Designing a minibinder against a Marinobacter MarR regulator

The target was a DNA-binding transcriptional regulator of the MarR family from Marinobacter, possibly a single domain of the protein.

Target sequence: MADKEMGADRSGAWRAVVEAYQVCSNRYGATLEKCGLTTAQYEVMLVIRTLGEQATPKRIADRLLVTKGNITGVTSRLLSRELISKQAHDSDGRSMIFGLTDAGYRLLSDAQAVASEFVNQQLEPFSDAEVEIVGRLMRRMKTHLLTIDPETVVHTVSSQR

The site lay mostly on the target's helices, with smaller parts on strands and a loop. The binder was a helical miniprotein of 73 residues.

Starting binder sequence: MELSEEDRRIAREAVRRALRKYYEEEGRPEEVEEVLRDADTAEKLIELVKHNAEMEEDPELERLYRYLERKYR

Predicted structure:
């Protein structure tokens, strides 16, 4: 017999989102690694290029919605690979600005072309209307998820028992 | 310029400790060793010590950086 699900359509939809993301993340990451970059390295380099003269650690972290520490490790690797450089920001040397080296720019450009082709192939079977609908629904789901407090979820279950 | 064997060991371990938490949480502990492998000159390794001291605002790493800078300038 089929197991009782928390709303069959709702549970199935949730699972589909999670599974699609997991497969995408795995395949996209593997594709970027063929180009010589982890997903994290690629994203940091993109943000550095976008921010230009404003590419401070804080602004990079804010733009990527990442926690403290993620930037230290990724930038350490990019520095040791000589794909980025840094200079002191202002006179006291307490802040810094990152920039891409020539090698970093070239590798990022190659990786970006490959990443773009991955997205083209991922979405090839879908109509423009389907792509638009997915984008709209996923953005709405993300916004709502950000309002969910894990403590409130747990409390709701505890208060029902 | 080359670091003494002892100073190289100390610097590499300091960088390893600074990066361990991040890469273990990301499920990529091997990345720490790749960072260290890529830092294959004294200059690169000293720069990593400096970078991690600045990013983490770690006074022990800052002290190590200043020691290395003075000794190997």
């Amino acid at each position: 017999m089929a197991d009782k699900e928390m709303g069959a359509d709702r549970s199935g939809a949730w699972r589909a989102v999670v599974e699609a993301y997991q497969v995408c993340s795995n395949r996209y990451g593997a594709t970027l690694e063929k180009c010589g970059l982890t997903t994290a390295q690629y994203e940091v380099m993109l943000v550095i290029r976008t921010l230009g003269e404003q590419a401070t650690p804080k602004r990079i972290a804010d733009r990527l919605l990442v926690t403290k520490g993620n930037i230290t490790g990724v930038t350490s690797r990019l520095l040791s690979r000589e794909l980025i450089s840094k200079q002191a920001h202002d006179s006291d040397g307490r802040s810094m600005i990152f920039g891409l080296t020539d090698a970093g720019y070239r590798l990022l450009s190659d990786a970006q072309a490959v990443a773009s082709e991955f997205v083209n192939q991922q979405l090839e079977p879908f109509s423009d209307a389907e792509v638009e609908i997915v984008g709209r629904l996923m953005r709405r789901m993300k916004t709502h998820l950000l309002t969910i407090d894990p403590e409130t979820v747990v409390h709701t279950v505890s208060s029902q028992r | 310029m080359e670091l003494s064997e002892e100073d190289r060991r100390i610097a590499r371990e300091a960088v390893r400790r600074a990066l361990r938490k991040y890469y273990e949480e990301e499920g990529r502990p091997e990345e720490v060793e790749e960072v260290l492998r890529d830092a294959d000159t004294a200059e690169k390794l000293i720069e990593l010590v400096k970078h991690n001291a600045e990013m983490e605002e770690d006074p022990e790493l800052e002290r190590l950086y200043r020691y290395l800078e003075r000794k190997y300038r």

All structures and outcomes described here were predicted by computation, and none was measured in an experiment. The starting design could not be placed reliably on the target. Each trial was made on the running best and compared with it.

Trial 1 made R17K/Y23F, and predicted affinity increased. The binder now had a defined position, with F23 in its first helix resting on target G73, while binder K17 made no lasting contact. Glycine leaves a flat patch on a helix that an aromatic ring can cover, which may have suited phenylalanine, although the two edits were not tested separately. Both were carried forward.

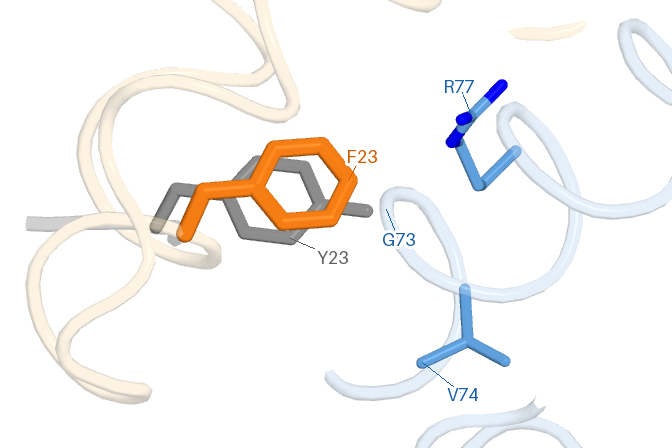
Binder edit Y23F beside target G73, V74 and R77, with the old side chain in gray, the new one in orange and target residues in blue. Dashes in these pictures mark polar contacts in a single prediction; the description keeps to bonds found in a majority of the models.

Trial 2, R28G/E56D, decreased predicted affinity sharply. Binder R28, in a loop, had formed a salt bridge with target E33 and leaned on target T38, while binder E56, in the third helix, had hydrogen-bonded to target T72. The variant had no dependable binding position. Glycine cannot form that bridge, and the shorter aspartate may have fallen short of the threonine.

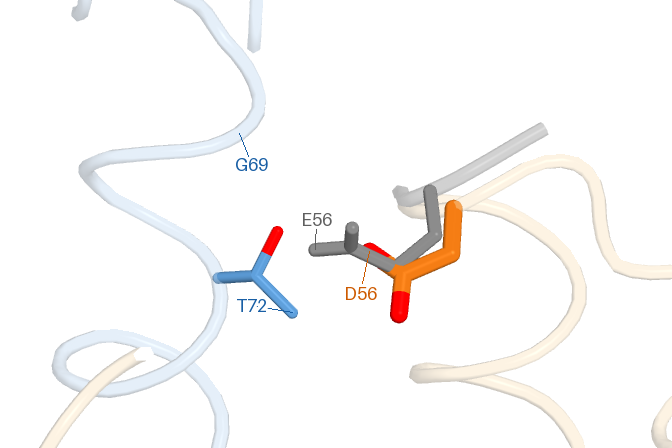
Binder edit E56D with target G69 and T72.

In trial 3, F23Y/E31Q was expected to hurt. It restored the hydroxyl on the ring over target G73 and neutralized binder E31, a second-helix residue that had paired with target R77. No reliable complex emerged. Losing the salt bridge was a plausible cause, but the tyrosine may also have contributed.

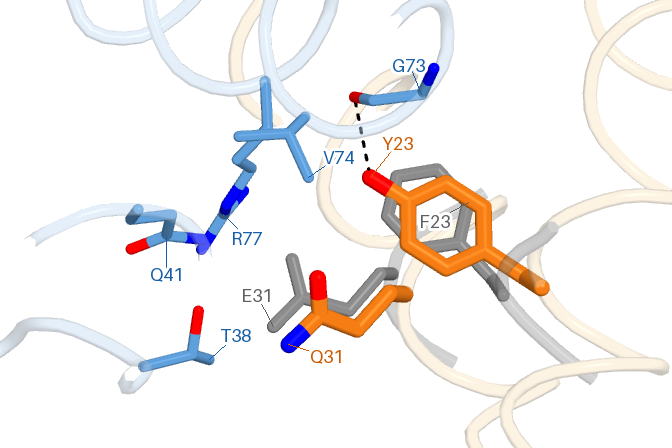
Binder edits F23Y/E31Q with target T38, Q41, G73, V74 and R77.

Trial 4 introduced F23M/E56Y, and predicted affinity decreased. A flexible chain replaced the flat ring on target G73, and a bulky ring replaced the glutamate bonded to target T72. Either could have spoiled the fit against this helix, but the variant's placement was too uncertain to show which.

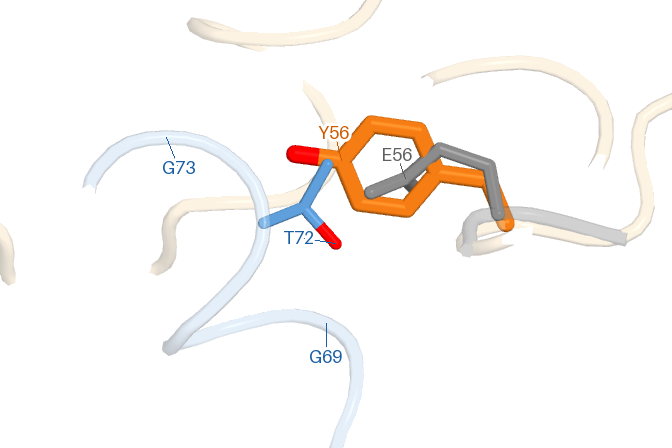
Binder edit E56Y near target G69, T72 and G73.

The edits of trial 5, F23D/L48V, were expected to hurt. Binder F23 had covered target G73, whereas binder L48, in the third helix, had only grazed target S76. Afterwards the binder had no settled position. Swapping a broad nonpolar ring for a small charged group, which is costly to bury, seemed the likelier cause.

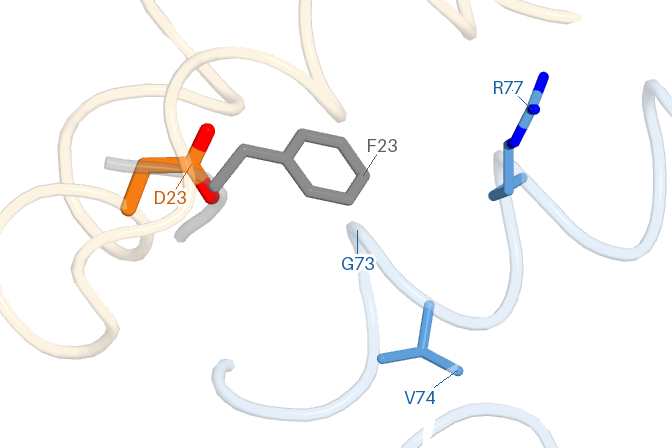
Binder edit F23D with target G73, V74 and R77.

With D38E/L48P in trial 6, predicted affinity decreased. Binder D38, in the second helix, had both paired with target R77 and hydrogen-bonded to target S80. The longer glutamate may have missed that geometry, and proline, which lacks a backbone amide hydrogen, may have distorted the third helix. The variant could not be positioned with confidence.

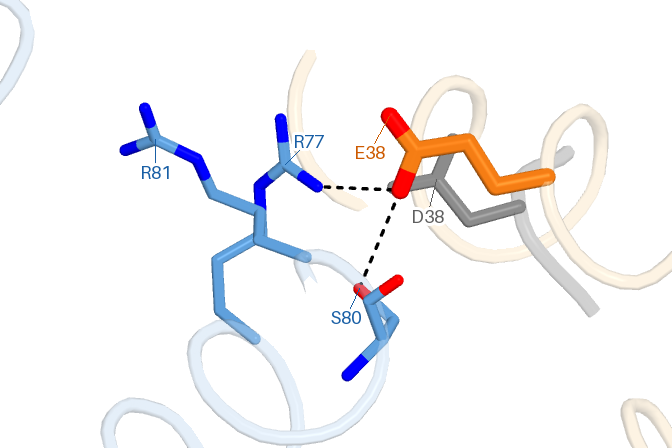
Binder edit D38E beside target R77, S80 and R81.

Trial 7 tested H51K/E57D, which was expected to hurt badly. Binder H51, in the third helix, had hydrogen-bonded to target T75 and K86 while nestling against target S76, L79 and F98. Binder E57, in the following loop, had formed a salt bridge with target K68. No dependable complex remained. Lysine probably could not reproduce the ring's mix of packing and hydrogen bonds, and it brought positive charge toward target K86, while aspartate shortened the reach to target K68.

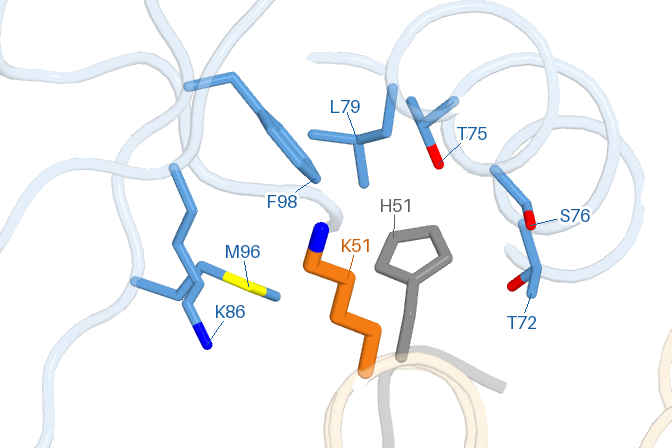
Binder edit H51K among target T75, S76, L79, K86 and F98.

Trial 8, A42P/M55V, decreased predicted affinity. Both edits lay in the binder's third helix, where position 42 made no steady contact before or after. Binder M55 had packed against target P57, I71 and T72. Valine kept two of these partners but exchanged target I71 for M96. The short, branched side chain may have filled this largely nonpolar patch less well, or the proline may have strained the helix.

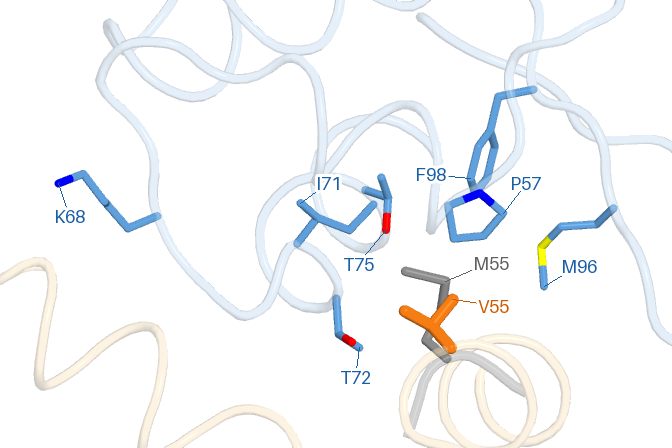
Binder edit M55V with target P57, I71, T72 and M96.

In trial 9, E34Q/M55N brought a large decrease in predicted affinity. Binder E34 had only brushed target R77, so the change at binder position 55 was the stronger suspect. Asparagine is short and polar, a poor match for target P57 and I71. The variant's position was too uncertain to reveal new contacts.

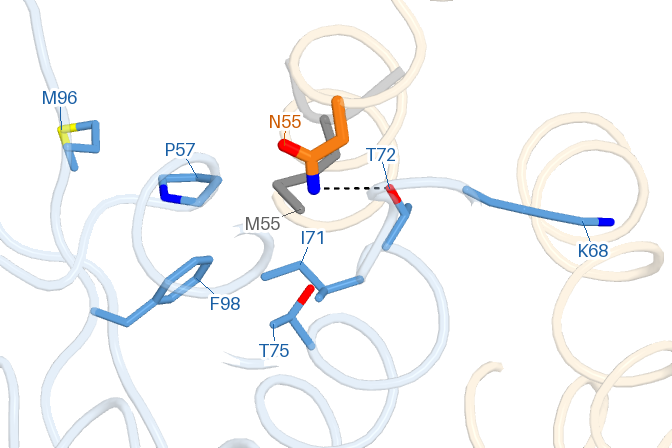
Binder edit M55N near target P57, K68, I71 and T72.

Trial 10 combined F23Y/R28N and was expected to hurt. Binder Y23 still lay on target G73 and added a hydrogen bond to its backbone, so tyrosine could be accommodated there. Binder N28, however, lost the arginine's contacts with target E33 and T38. Nearby, binder Y22 shifted from target G69 to G73, giving up a backbone hydrogen bond, and binder L19 left target S76. These losses may have outweighed the new bond.

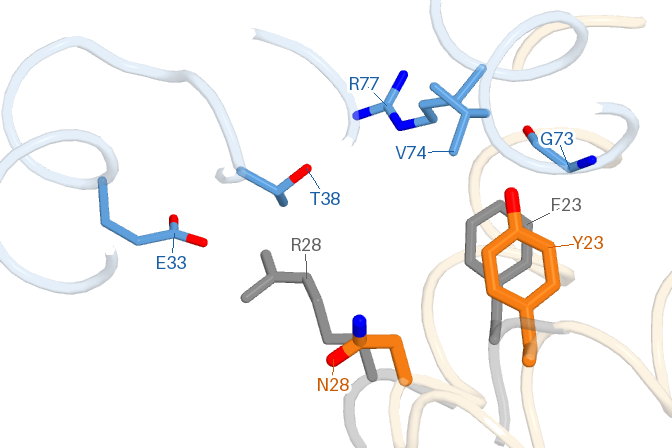
Binder edits F23Y/R28N with target E33, T38, G73, V74 and R77.

Trial 11 made I10R/A18V, and predicted affinity increased greatly. Both edits sat in the binder's first helix. Position 10 had no lasting target contact as either residue. V18 just reached target T72, which alanine had not, while binder L19 stopped packing on that threonine. These small contact changes did not explain so large a gain. The pair joined R17K/Y23F in the running best.

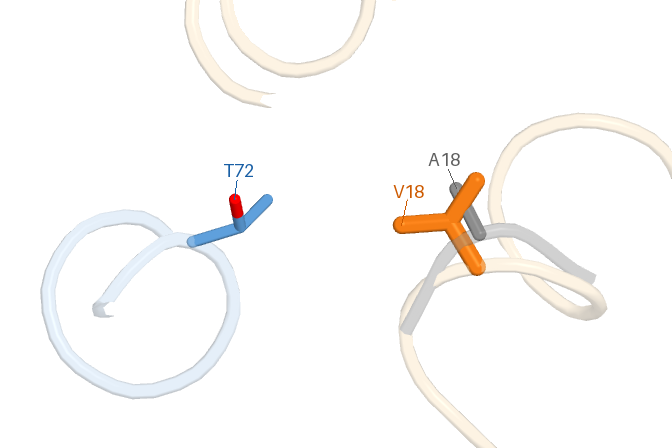
Binder edit A18V beside target T72.

The pair in trial 12, L19R/Y22R, was expected to hurt severely. Binder L19 had rested on target S76, and binder Y22 on target N70 and T72. With two arginines there, no reliable placement was found. Long, charged side chains probably made poor substitutes for a leucine and a ring lying close against the target helix.

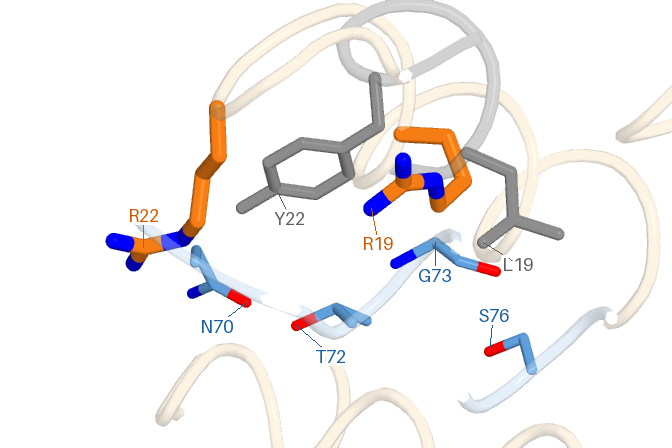
Binder edits L19R/Y22R, laid onto the earlier design's pose, with target N70, T72, G73 and S76.

With E34W/E56Q in trial 13, predicted affinity increased. Binder W34, in the second helix, packed against target R77, which the glutamate had hardly reached, and an indole ring is a good surface for an arginine to lie on. Binder Q56 kept the hydrogen bond to target T72 and added one to the backbone of target G69, plausibly because an amide can donate hydrogen bonds where a carboxylate cannot. Binder E54 and M55 also gained contacts with target K68, and binder L19 regained target T72. Both edits were carried forward, with their separate shares unknown.

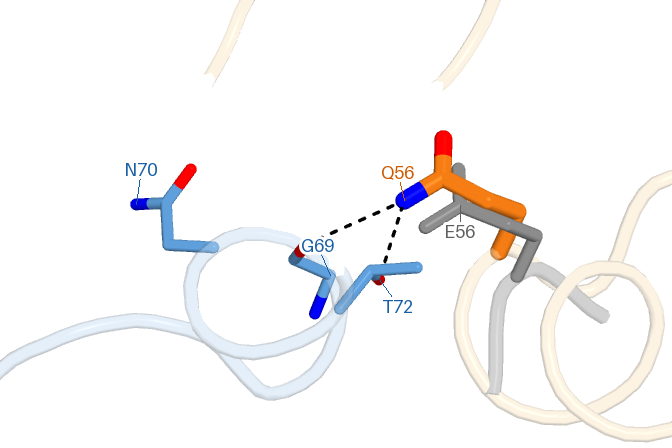
Binder edit E56Q with target G69, N70 and T72.

Trial 14, V35E/D38N, decreased predicted affinity steeply. Binder V35 had packed on target S76 and R77. The glutamate replacing it hydrogen-bonded to target S76 and S80 and paired with target R77. Meanwhile, binder N38 lost the aspartate's salt bridge and hydrogen bond, binder L19 lost its packing, and binder F23 came away from target R77. The new polar bonds apparently did not repay those losses and the likely cost of burying a charge.

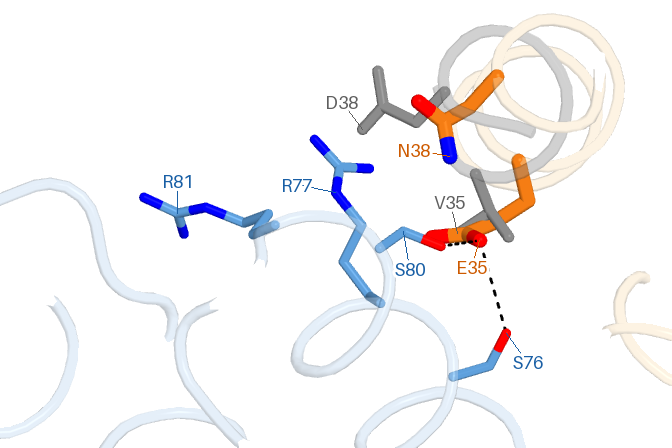
Binder edits V35E/D38N with target S76, R77, S80 and R81.

Trial 15 tried L19S/Q56F, which was expected to hurt greatly. Serine was probably too small to span target T72 and S76 as the leucine had, and phenylalanine's side chain could not replace the glutamine's hydrogen bonds to target G69 and T72. The binder no longer had a well-defined position.

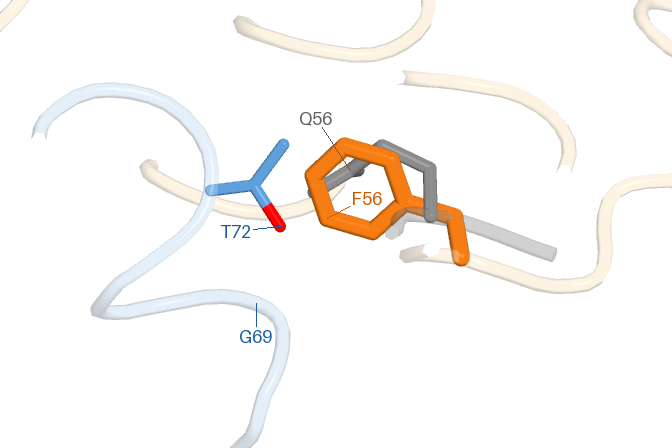
Binder edit Q56F near target G69 and T72.

In trial 16, V32T/R73L left predicted affinity about the same. Neither binder position, one in the second helix and one at the chain's end, held a steady target contact before or after. Elsewhere, binder E47 gained a salt bridge with target K86 and binder F23 lost touch with target R77. The edits were not kept.

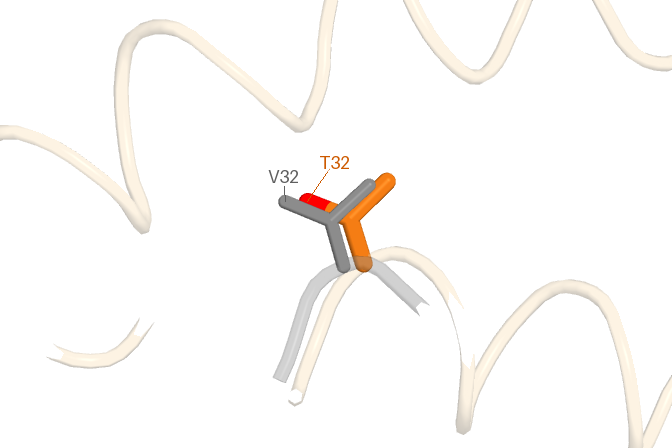
Binder edit V32T, with no target residue close enough to be drawn.

Trial 17 made E31I/E57M, and predicted affinity decreased by a wide margin. Binder I31 still touched target R77 but could not pair with its charge. Binder M57 lost the salt bridge to target K68 and only skimmed target R94. Binder Y22 also lost target G69, and binder F23 lost target R77. Extra packing along the third helix did not compensate, which suggested that at least one of the two salt bridges mattered.

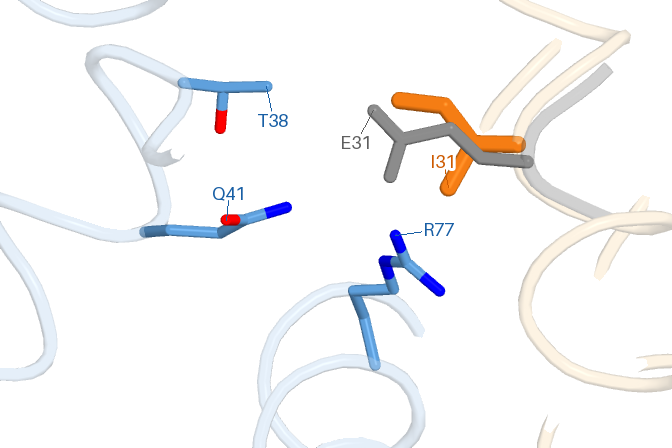
Binder edit E31I with target T38, Q41 and R77.

After E5P/R12E in trial 18, predicted affinity was essentially unchanged. Both positions lay in the binder's first helix and had no steady target contact with either side chain, which may be why even a proline and a charge reversal were tolerated. The running best stayed as it was.

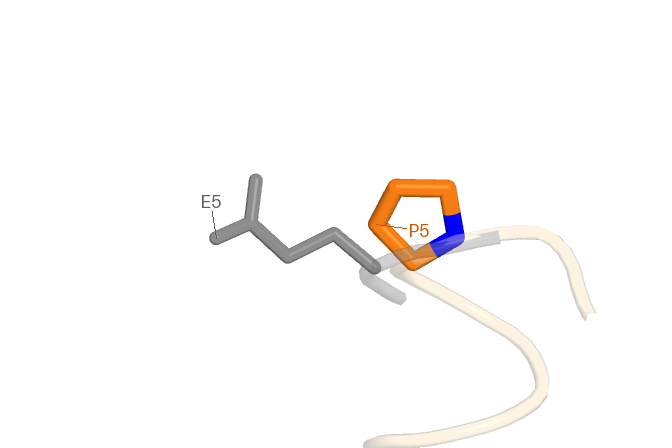
Binder edit E5P, with no target residue near enough to show.

The best design overall came from trial 13 and carried I10R/R17K/A18V/Y23F/E34W/E56Q. Its predicted affinity was far higher than that of the start, and its interface was modelled with confidence.

Final binder sequence: MELSEEDRRRAREAVRKVLRKYFEEEGRPEEVEWVLRDADTAEKLIELVKHNAEMQEDPELERLYRYLERKYR

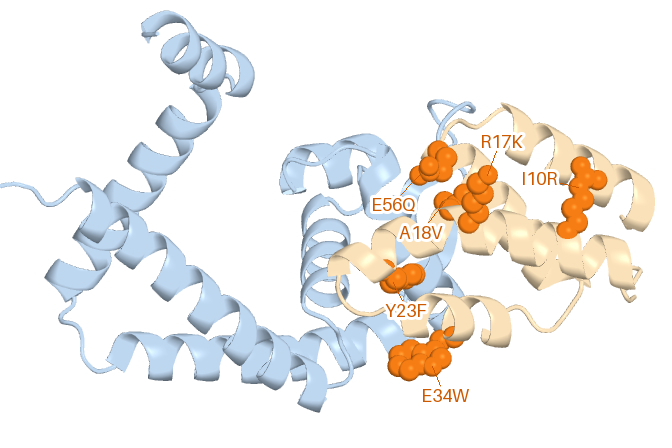
The whole final complex, with the target in pale blue, the binder in pale orange and side chains that differ from the start as orange spheres.

Taken together, the predictions favored a binder that covered the target helix from K68 to S80 with nonpolar and aromatic side chains. Binder L19, Y22, F23 and V35 lay along its glycines and small polar residues, W34 lay against target R77, and the long side chain of binder M55 reached target P57 and I71. Hydrogen bonds came from binder H51 to target T75 and K86, from binder N52 to target S76, and from binder Q56 to target G69 and T72. Around these, the predictions favored complementary charges: binder E31 and D38 for target R77, binder E57 for target K68, binder E54 for target K86, and binder R28 for target E33. They also favored binder R10 and V18 as a pair, for reasons the contacts did not reveal.

Because every trial changed two residues, the case for any single position remained an inference. With that limit, the predictions argued against removing the salt bridges at binder positions 28, 31, 38 and 57, placing charges at 19, 22, 23 or 35, swapping H51 for lysine, shortening M55, putting an aromatic ring or aspartate at 56, and introducing proline into the third helix.